Redesigning a two-helix minibinder against a sponge death domain

The binder covers a helical face of the target in which a nonpolar strip is hemmed in by acidic side chains, with a few basic residues towards its edges. The target is a death domain-containing protein from the sponge *Amphimedon queenslandica*; death domains are small helical bundles that typically mediate contacts between proteins. Every structure, gain, loss and null result described here was calculated, and none was measured at the bench.

Target sequence: MDRKPEVSELLEWLDELTRWKKFGTFLPGIRPHDLDIIEDEENRADNRKIALFGKWLRVYPEANWGHVIDALKKANEKELVEKVKKKLGILPVAKAGEEMVDGQEEADKEEMVDVN

Starting binder: DDDDDEDEEAITIAIYADFLDIFKKYGARGEYFTAEFAAAYIRWRLKKAKKKLKKKKKKKKKKKKKK

Backbone model:
Amino acid sequence: MDRKPEVSELLEWLDELTRWKKFGTFLPGIRPHDLDIIEDEENRADNRKIALFGKWLRVYPEANWGHVIDALKKANEKELVEKVKKKLGILPVAKAGEEMVDGQEEADKEEMVDVN
Amino acid sequence: DDDDDEDEEAITIAIYADFLDIFKKYGARGEYFTAEFAAAYIRWRLKKAKKKLKKKKKKKKKKKKKK
């Protein structure tokens, strides 16, 4: 899809994305140095994701959903790839869309922030 | 992990303070967030925080009854 992502869509549709840094390495316009700065300056996964999305949309004005899908594929985020395609209306197949349990939230997100 | 109703107000204040810190950091580097970006971030964080707080209240209620 050649439509530019809105920040609300990125935050909500990629809410389950925990490996933000790996995903970021595949975004055009984002350098590994950019990811290291974000990781060092933010200690919450939520803040790291918004810093990444904001940086990317600013430095790469040609951003579109195709770039997001490609980066998710390269980061091996298959479930998110399907979710994004479903939200965009590209994948009408009855693949049991999965949003069932959203939780996946363990309280250890803060430790993941430190590991980055 | 707070468990009373005042937690929602404190969480909201903390989220706004957190956003102001992010805006100050990235604005100073020529990186900016639009007003749309700010609103989306704050709404998203509040939605998640409220969801987690409701789950904690349910767990605490169950523990009291079983003890």
């Amino acid at each position: 899809m050649d439509r530019k992502p809105e920040v609300s869509e990125l935050l909500e549709w990629l809410d389950e994305l925990t490996r933000w840094k790996k995903f970021g390495t595949f975004l055009p316009g984002i350098r590994p140095h950019d990811l290291d700065i974000i990781e060092d300056e933010e200690n919450r996964a939520d803040n790291r994701k918004i810093a990444l999305f904001g940086k990317w949309l600013r430095v790469y004005p040609e951003a579109n959903w195709g770039h997001v899908i490609d980066a998710l594929k390269k980061a091996n985020e298959k479930e998110l790839v399907e979710k994004v395609k479903k939200k965009l209306g590209i994948l009408p197949v009855a693949k049991a869309g999965e949003e069932m349990v959203d939780g996946q939230e363990e309280a250890d997100k803060e430790e993941m922030v430190d590991v980055n | 992990d707070d468990d009373d109703d005042e937690d929602e107000e404190a969480i909201t204040i903390a989220i706004y303070a957190d956003f102001l810190d992010i805006f100050k950091k990235y604005g100073a580097r020529g990186e900016y967030f639009t007003a749309e970006f700010a609103a989306a971030y704050i709404r998203w964080r509040l939605k998640k925080a409220k969801k987690k707080l409701k789950k904690k209240k349910k767990k605490k209620k169950k523990k009291k009854k079983k003890k």

On the target, the nonpolar part of this face includes V7, L11, I37, I38, I50 and A51. The acidic residues are E6, E12, D15, E41, E42 and D46, while R44, K55 and R58 supply positive charge. The binder is a 67-residue minibinder: helix 1, a short loop around residues 30 to 33, then helix 2 running into a lysine-rich tail. The starting binder had no dependable predicted placement on the target, so its contacts could not be read. It was the first working design, and each mutant below was compared with whichever design held that place at the time.

1. The first mutant carried E36M, A40L and Y41S, all in helix 2 of the binder. Scoring these edits together suggested poorer binding to the target, and the starting binder remained the working design. The edits removed a negative charge at 36, enlarged a small side chain at 40 and replaced an aromatic ring with a small polar group at 41. Neither version settled into a dependable placement, so contacts cannot explain the drop.

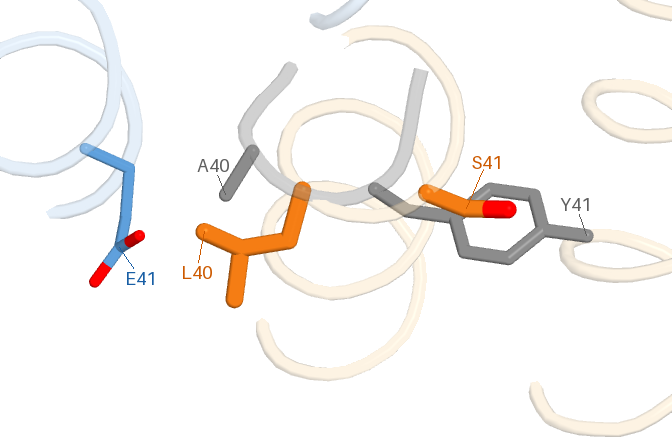
Close-up of A40L and Y41S with target residue E41, the old binder laid onto the new pose; the old side chains are gray, the new ones orange and the target's residue blue. Each close-up shows one of several predicted models, with close polar atoms joined by dashes; the text follows the consensus of the predictions, so the two can differ.

2. The next mutant combined G30D, in the loop, with K48Y, in helix 2. Applied to this binder, the pair was predicted to be detrimental to binding the target, so neither edit was kept. G30D added a negative charge to the loop, and K48Y exchanged a positive charge for an aromatic ring. Again there was no trustworthy placement before or after, and the reason stays open.

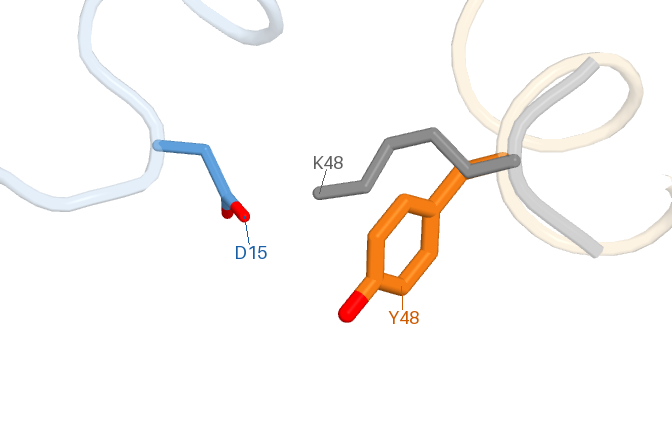
Close-up of K48Y with target residue D15, the old binder laid onto the new pose.

3. This mutant held D18E in helix 1, G30L in the loop and A40E in helix 2. As far as binding the target goes, the combination was predicted to be detrimental, and the working design did not change. D18E kept the negative charge on a longer side chain, G30L added nonpolar bulk, and A40E put a charge where a small nonpolar group had been. With no reliable placement on either side of the comparison, the contacts offer no explanation.

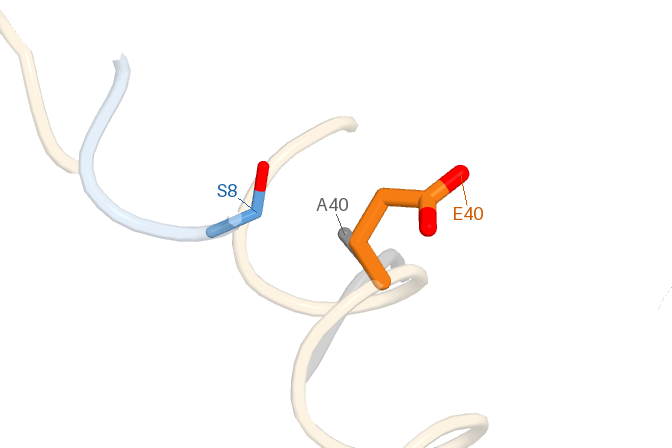
Close-up of A40E with target residue S8, the old binder laid onto the new pose.

4. Here K25R in helix 1 was combined with F37L and W44F in helix 2. The mutant was annotated, by prediction, as affinity-enhancing, and it became the working design. Its contacts could now be read. R25 lay against the target's E41 and formed a salt bridge with E42. L37 sat against V7, I50 and G54, and F44 against L11, E12, D15 and D46. The trimmer nonpolar groups at 37 and 44 may have suited the surface better, but the three edits were not separated.

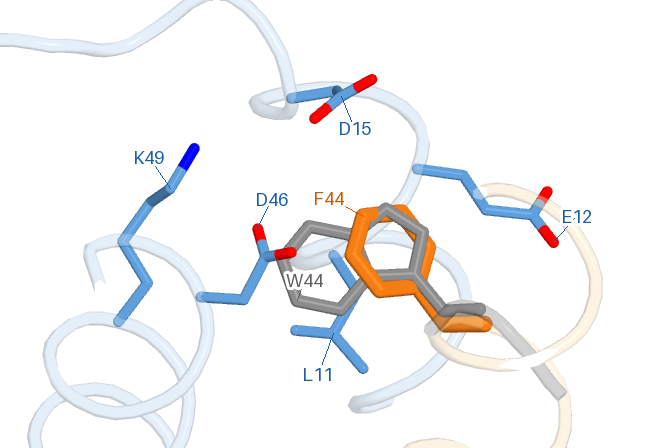
Close-up of W44F with target residues L11, E12, D15, D46 and K49.

5. R25E and R29Y, in helix 1, were tried with R45K, in helix 2. For this mutant, binding to the target probably deteriorated, and by a large margin; all three arginines stayed. In the working design, R25 bridged E42 and R29 bridged E41, while R45 lay against D46 and hydrogen-bonded to N47 despite its like-charged neighbor R44. The mutant had no dependable placement. A likely contributor is R25E, which set a negative charge facing the target's acidic E41 and E42.

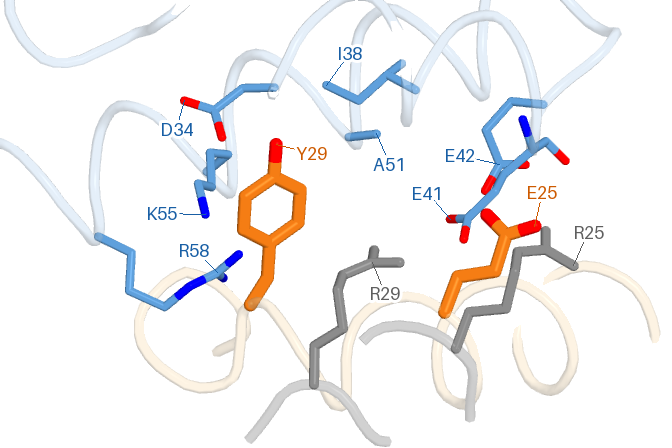
Close-up of R29Y and R25E with target residues D34, I38, E41, E42, A51, K55 and R58, the variant laid onto the earlier design's pose.

6. D18T in helix 1 was combined with Y41N and R45E in helix 2. Introducing these edits into the binder was predicted to decrease its affinity for the target greatly, and they were dropped. D18 had formed a salt bridge with the target's R44 and a hydrogen bond to N47; Y41 had also hydrogen-bonded to N47 while resting on I50; R45 had touched D46 and N47. No reliable placement survived. Threonine has no charge with which to answer R44, which may account for part of the loss.

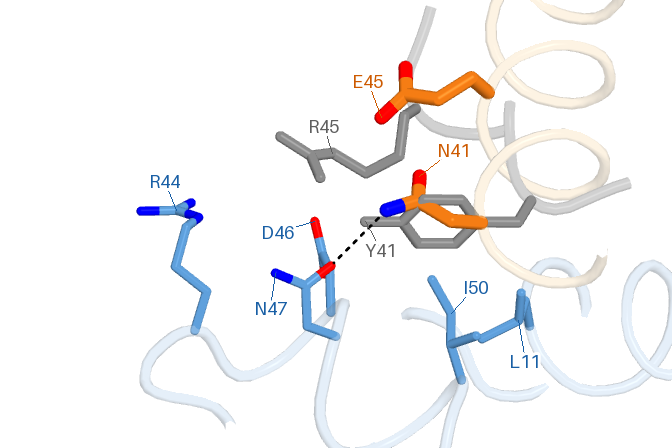
Close-up of Y41N and R45E with target residues L11, R44, D46, N47 and I50.

7. The edits E8V in helix 1, with L37A and K51R in helix 2, came next. Scoring them together suggested better binding to the target, and all three were carried forward. Binder positions 8 and 51 had no lasting contact before or after. At 37, the smaller alanine kept its contact with V7 but gave up I50 and G54. Elsewhere, Y26 now lay against E42, and F33 against I50 and A51. The gain may owe more to these aromatic neighbors than to direct contact at 37, though the edits were not tested singly.

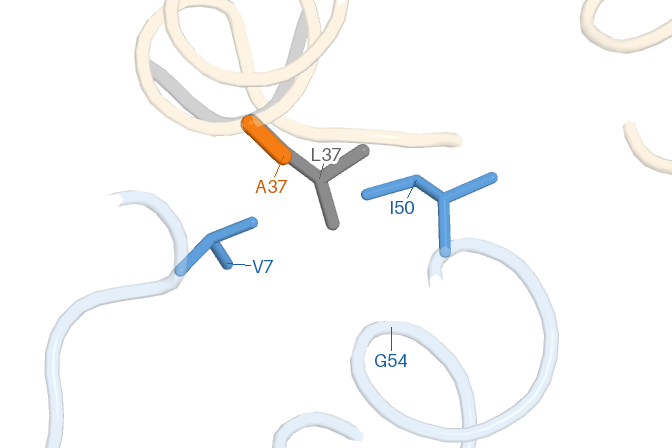
Close-up of L37A with target residues V7, I50 and G54.

8. This mutant joined Y26F in helix 1, F33D in the loop and E36I in helix 2. Applied to this binder, the set was predicted to be strongly detrimental to binding the target, and the working design stood. Y26 lost its hydrogen bond to E42, although F26 still covered A51 and now reached I50. E36 had hydrogen-bonded to the backbone of V7, close to like-charged E6; I36 made no lasting contact. The binder also shifted, and E31 lost its salt bridge with K55. Charged D33 probably could not replace the nonpolar cover F33 had given I50 and A51.

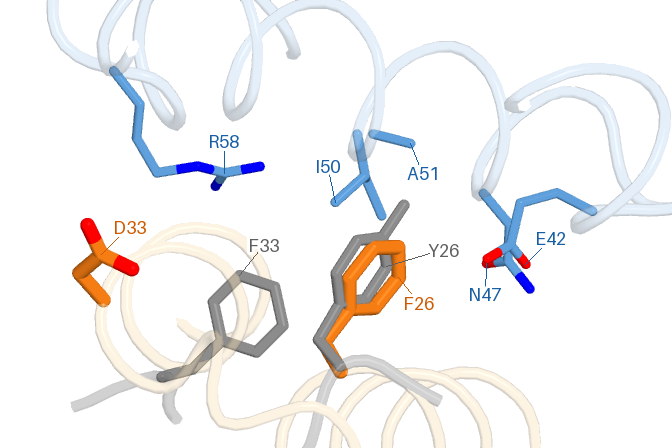
Close-up of Y26F and F33D with target residues E42, N47, I50, A51 and R58, the old binder laid onto the new pose.

9. E31I in the loop was paired with E36Q and A40I in helix 2. As far as binding the target goes, this mutant was predicted to be strongly detrimental, and none of its edits was retained. Before the change, E31 bridged the target's K55 and R58, E36 hydrogen-bonded to the backbone of V7, and A40 nestled against V7 and S8. Afterwards no dependable placement remained. Isoleucine at 31 cannot form salt bridges with two basic residues, a plausible part of the loss.

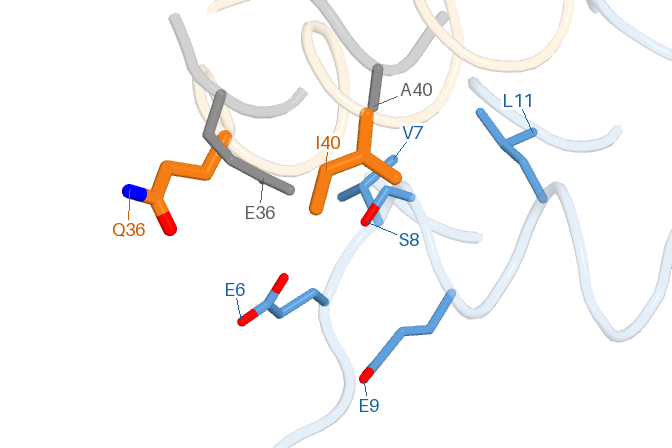
Close-up of E36Q and A40I with target residues E6, V7, S8, E9 and L11, the variant laid onto the earlier design's pose.

10. I22Y, R25K and Y26M all fell in helix 1. The mutant was annotated, by prediction, as strongly affinity-lowering, and the working design was left as it was. I22 had rested on N47, R25 had bridged E42 and touched E41, and Y26 had hydrogen-bonded to E42 while covering A51. The mutant's placement could not be trusted. R25K preserved the positive charge, so the loss of tyrosine's hydroxyl at 26 may have mattered more, but the edits came together.

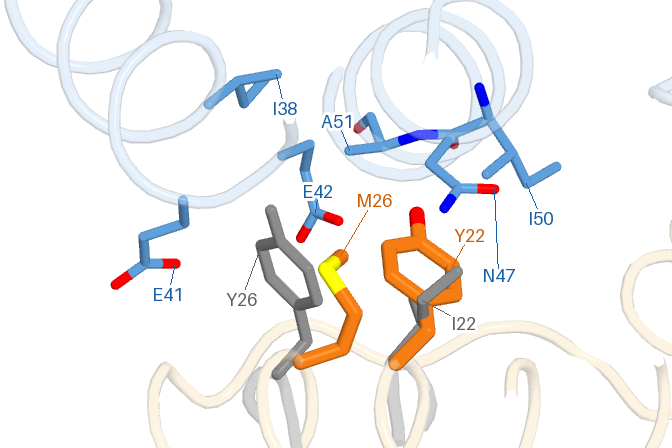
Close-up of I22Y and Y26M with target residues I38, E41, E42, N47, I50 and A51, the variant laid onto the earlier design's pose.

11. F33M in the loop was tested alongside Y41N in helix 2. For this mutant, binding to the target probably deteriorated, again by a wide margin, and both aromatic residues stayed. F33 had covered I50 and A51; Y41 had sat among D46, N47 and I50, with a hydrogen bond to N47. No reliable placement was left. Both edits removed an aromatic ring, which is the simplest shared explanation, though it does not say which position counted more.

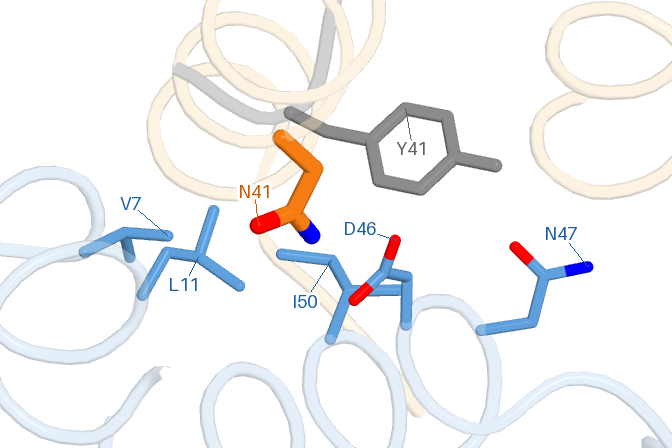
Close-up of Y41N with target residues V7, L11, D46, N47 and I50, the variant laid onto the earlier design's pose.

12. Y26K in helix 1 was combined with E36I and F44T in helix 2. Introducing the three edits was predicted to decrease the binder's affinity for the target greatly, and they were not carried forward. Y26 had hydrogen-bonded to E42, E36 to the backbone of V7, and F44 had spread across L11, E12, D15 and D46. The placement was lost. Threonine is small and polar, so it probably could not cover L11 as phenylalanine had.

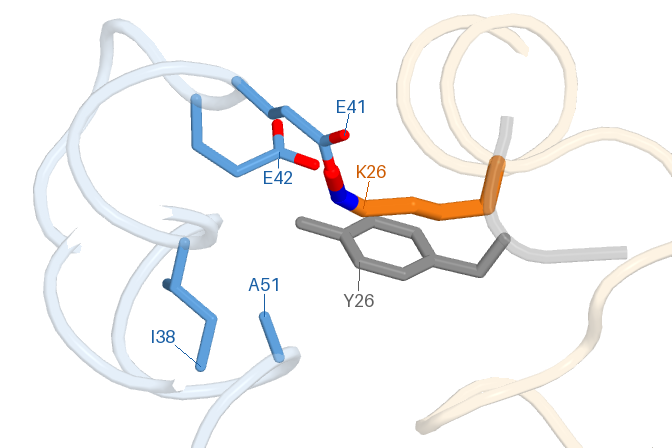
Close-up of Y26K with target residues I38, E41, E42 and A51.

13. R25K in helix 1 was joined by Y41H and K47S in helix 2. Scoring this mutant suggested much poorer binding to the target, so the working design held. R25 had bridged E42, Y41 had rested on D46, N47 and I50 while hydrogen-bonding to N47, and K47 had only grazed E12. These edits were comparatively mild: lysine kept the charge at 25, and histidine kept an aromatic ring at 41. With no dependable placement afterwards, the contacts do not show which change did the damage.

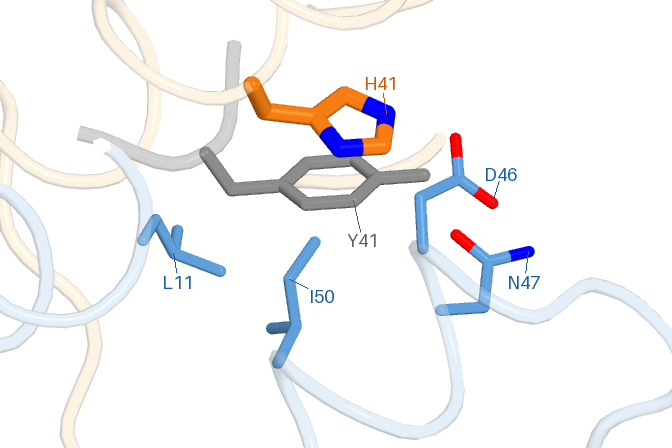
Close-up of Y41H with target residues L11, D46, N47 and I50.

14. D3L, in the leading loop, was combined with D5A and I22L in helix 1. Applied to this binder, the set was predicted to be beneficial for binding the target, and it became part of the working design. Positions 3 and 5 had no lasting contact in either version, and L22 rested on N47 just as I22 had. R25 even lost its contact with E41. The contacts therefore do not explain the gain; removing two negative charges may have eased repulsion from this acidic surface.

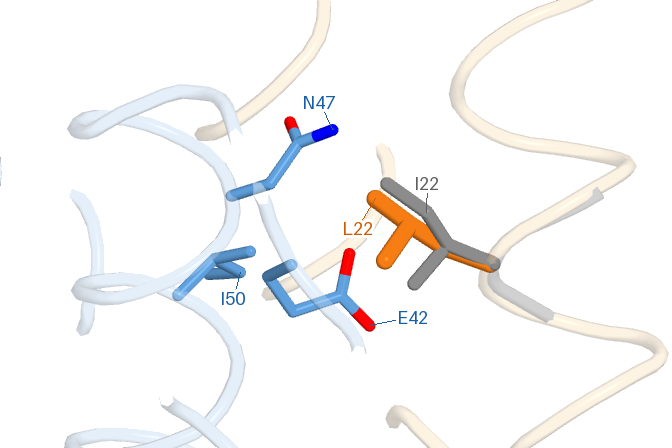
Close-up of I22L with target residues E42, N47 and I50, the old binder laid onto the new pose.

15. Y32N in the loop was tried with Y41D and K47R in helix 2. As far as binding the target goes, the mutant was predicted to be strongly detrimental, and its edits were set aside. The backbone of residue 32 had hydrogen-bonded to R58, Y41 had held its place on D46, N47 and I50, and K47 had made only marginal contact with E12. No trustworthy placement remained. Y41D brought a negative charge beside the target's D46, a likely source of repulsion.

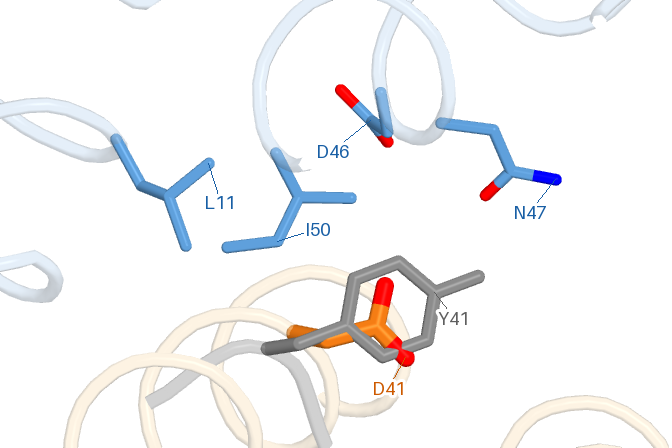
Close-up of Y41D with target residues L11, D46, N47 and I50, the variant laid onto the earlier design's pose.

16. F33L in the loop was combined with R45Q and K50W in helix 2. The mutant was annotated, by prediction, as strongly affinity-lowering, and the working design was unchanged. F33 had covered I50 and A51, R45 had lain against R44 and D46, and K50 had no lasting contact. The placement became unreliable. Leucine is nonpolar like phenylalanine but lacks the ring, so the aromatic group itself may matter at 33; the other two edits prevent a firm conclusion.

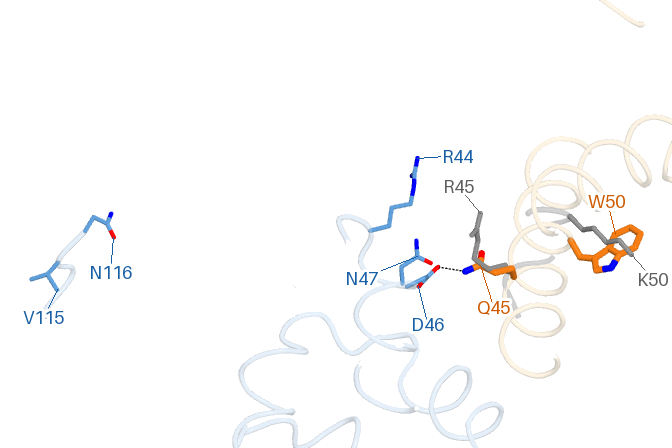
Close-up of R45Q and K50W with target residues R44, D46, N47, V115 and N116.

17. This mutant paired D1S, at the start of the binder, with K54R, far along helix 2. For it, binding to the target probably improved, and both edits entered the working design. Neither position made a lasting contact before or after, so the interface gives no direct explanation. K54R kept its positive charge, while D1S removed a negative one, which may have slightly reduced repulsion from the acidic target face.

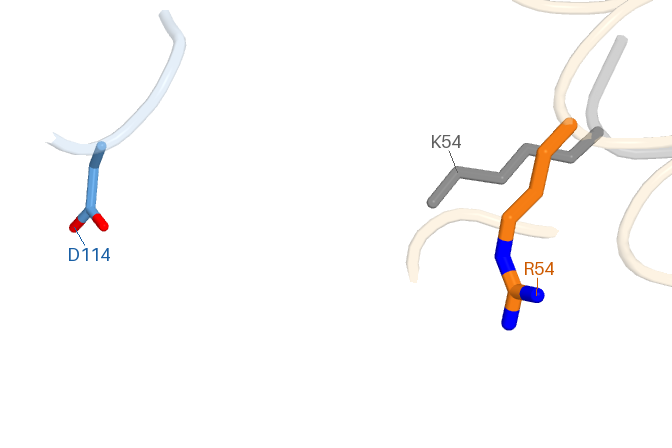
Close-up of K54R with target residue D114.

18. E31M in the loop was combined with K47M and K48Y in helix 2. Introducing these edits was predicted to decrease the binder's affinity for the target greatly, and the working design kept its original residues. E31 had bridged K55 and R58, K48 had bridged D15 and D46, and K47 had only brushed E12. No dependable placement was found for the mutant. Both E31M and K48Y removed charges that had faced opposite charges on the target, a reasonable explanation for much of the loss.

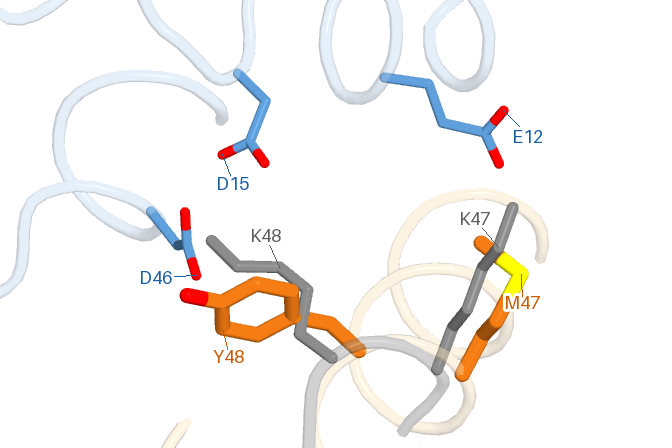
Close-up of K48Y and K47M with target residues E12, D15 and D46, the variant laid onto the earlier design's pose.

19. D4T, in the leading loop, was tested with A37L in helix 2. Scoring the pair suggested poorer binding to the target, and neither edit was adopted. Position 4 made no lasting contact in either version. L37 kept V7 and regained I50, while R25 and R29 picked up contacts with E42 and E41. However, Y26 lost its hydrogen bond to E42, and the backbone of Y32 lost its own to R58. Those losses may have outweighed the additions, so more contact at 37 did not mean a better prediction.

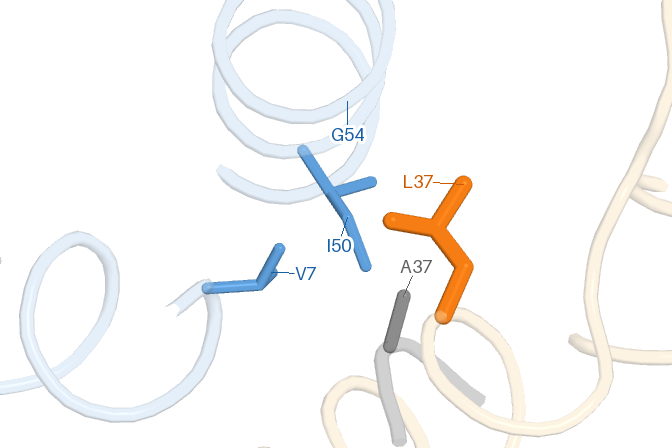
Close-up of A37L with target residues V7, I50 and G54.

The best design overall was therefore the one established by mutant 17. It was predicted to be far better than the starting binder, with a well-defined interface. It combined the edits of mutants 4, 7, 14 and 17.

Final binder: SDLDAEDVEAITIAIYADFLDLFKRYGARGEYFTAEAAAAYIRFRLKKAKRKLRKKKKKKKKKKKKK

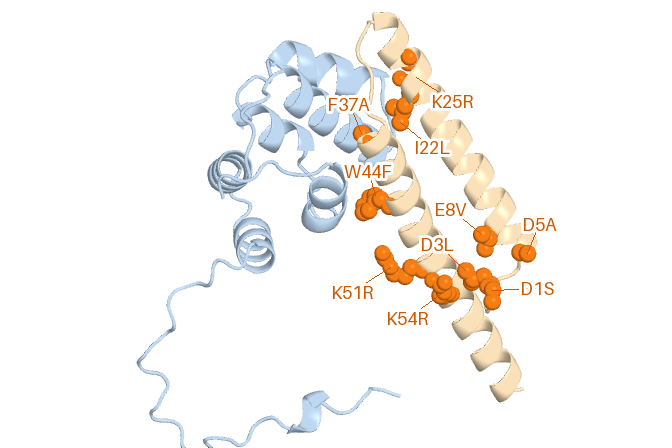
The whole final complex, with the target pale blue, the binder pale orange and the side chains that differ from the start shown as orange spheres.

What this target wants from a binder, as far as the predictions show, is a nonpolar and aromatic center framed by well-matched charges. In the center, they favor phenylalanine at 33, over I50 and A51, and at 44, over L11 and its acidic neighbors. They favor tyrosine at 26 and 41, where a ring is joined by a hydrogen bond to E42 or N47. Aspartate, methionine and leucine at 33, and asparagine, aspartate and histidine at 41, all appeared in mutants predicted to be far worse, though always in company.

Around that center, arginine at 25 and 29 answers E42 and E41, and lysine at 48 answers D15 and D46. Aspartate at 18 pairs with R44, and glutamate at 31 with K55 and R58. Charge is not the whole story: R25K kept the charge, yet both mutants containing it were predicted to be far worse. Arginine at 45 is also favored beside D46, despite the nearby R44. Glutamate at 36 appears useful for its hydrogen bond to the backbone of V7, even with E6 close by.

Where helix 2 meets V7, small side chains look safest. Alanine at 40 outlasted leucine, glutamate and isoleucine, and alanine at 37 belonged to a better design than leucine did, although no mutant isolated either position. At 22, leucine against N47 is acceptable.

The predictions advise against reversing or deleting the paired charges, placing acidic groups beside E41, E42 or D46, and replacing the central rings with small polar groups. Away from the contacts, trimming negative charge near the start of the binder accompanied several gains, but D4T came with a loss, so that remains a tendency rather than a rule. Because most edits were tested in groups, these preferences are best checked one substitution at a time.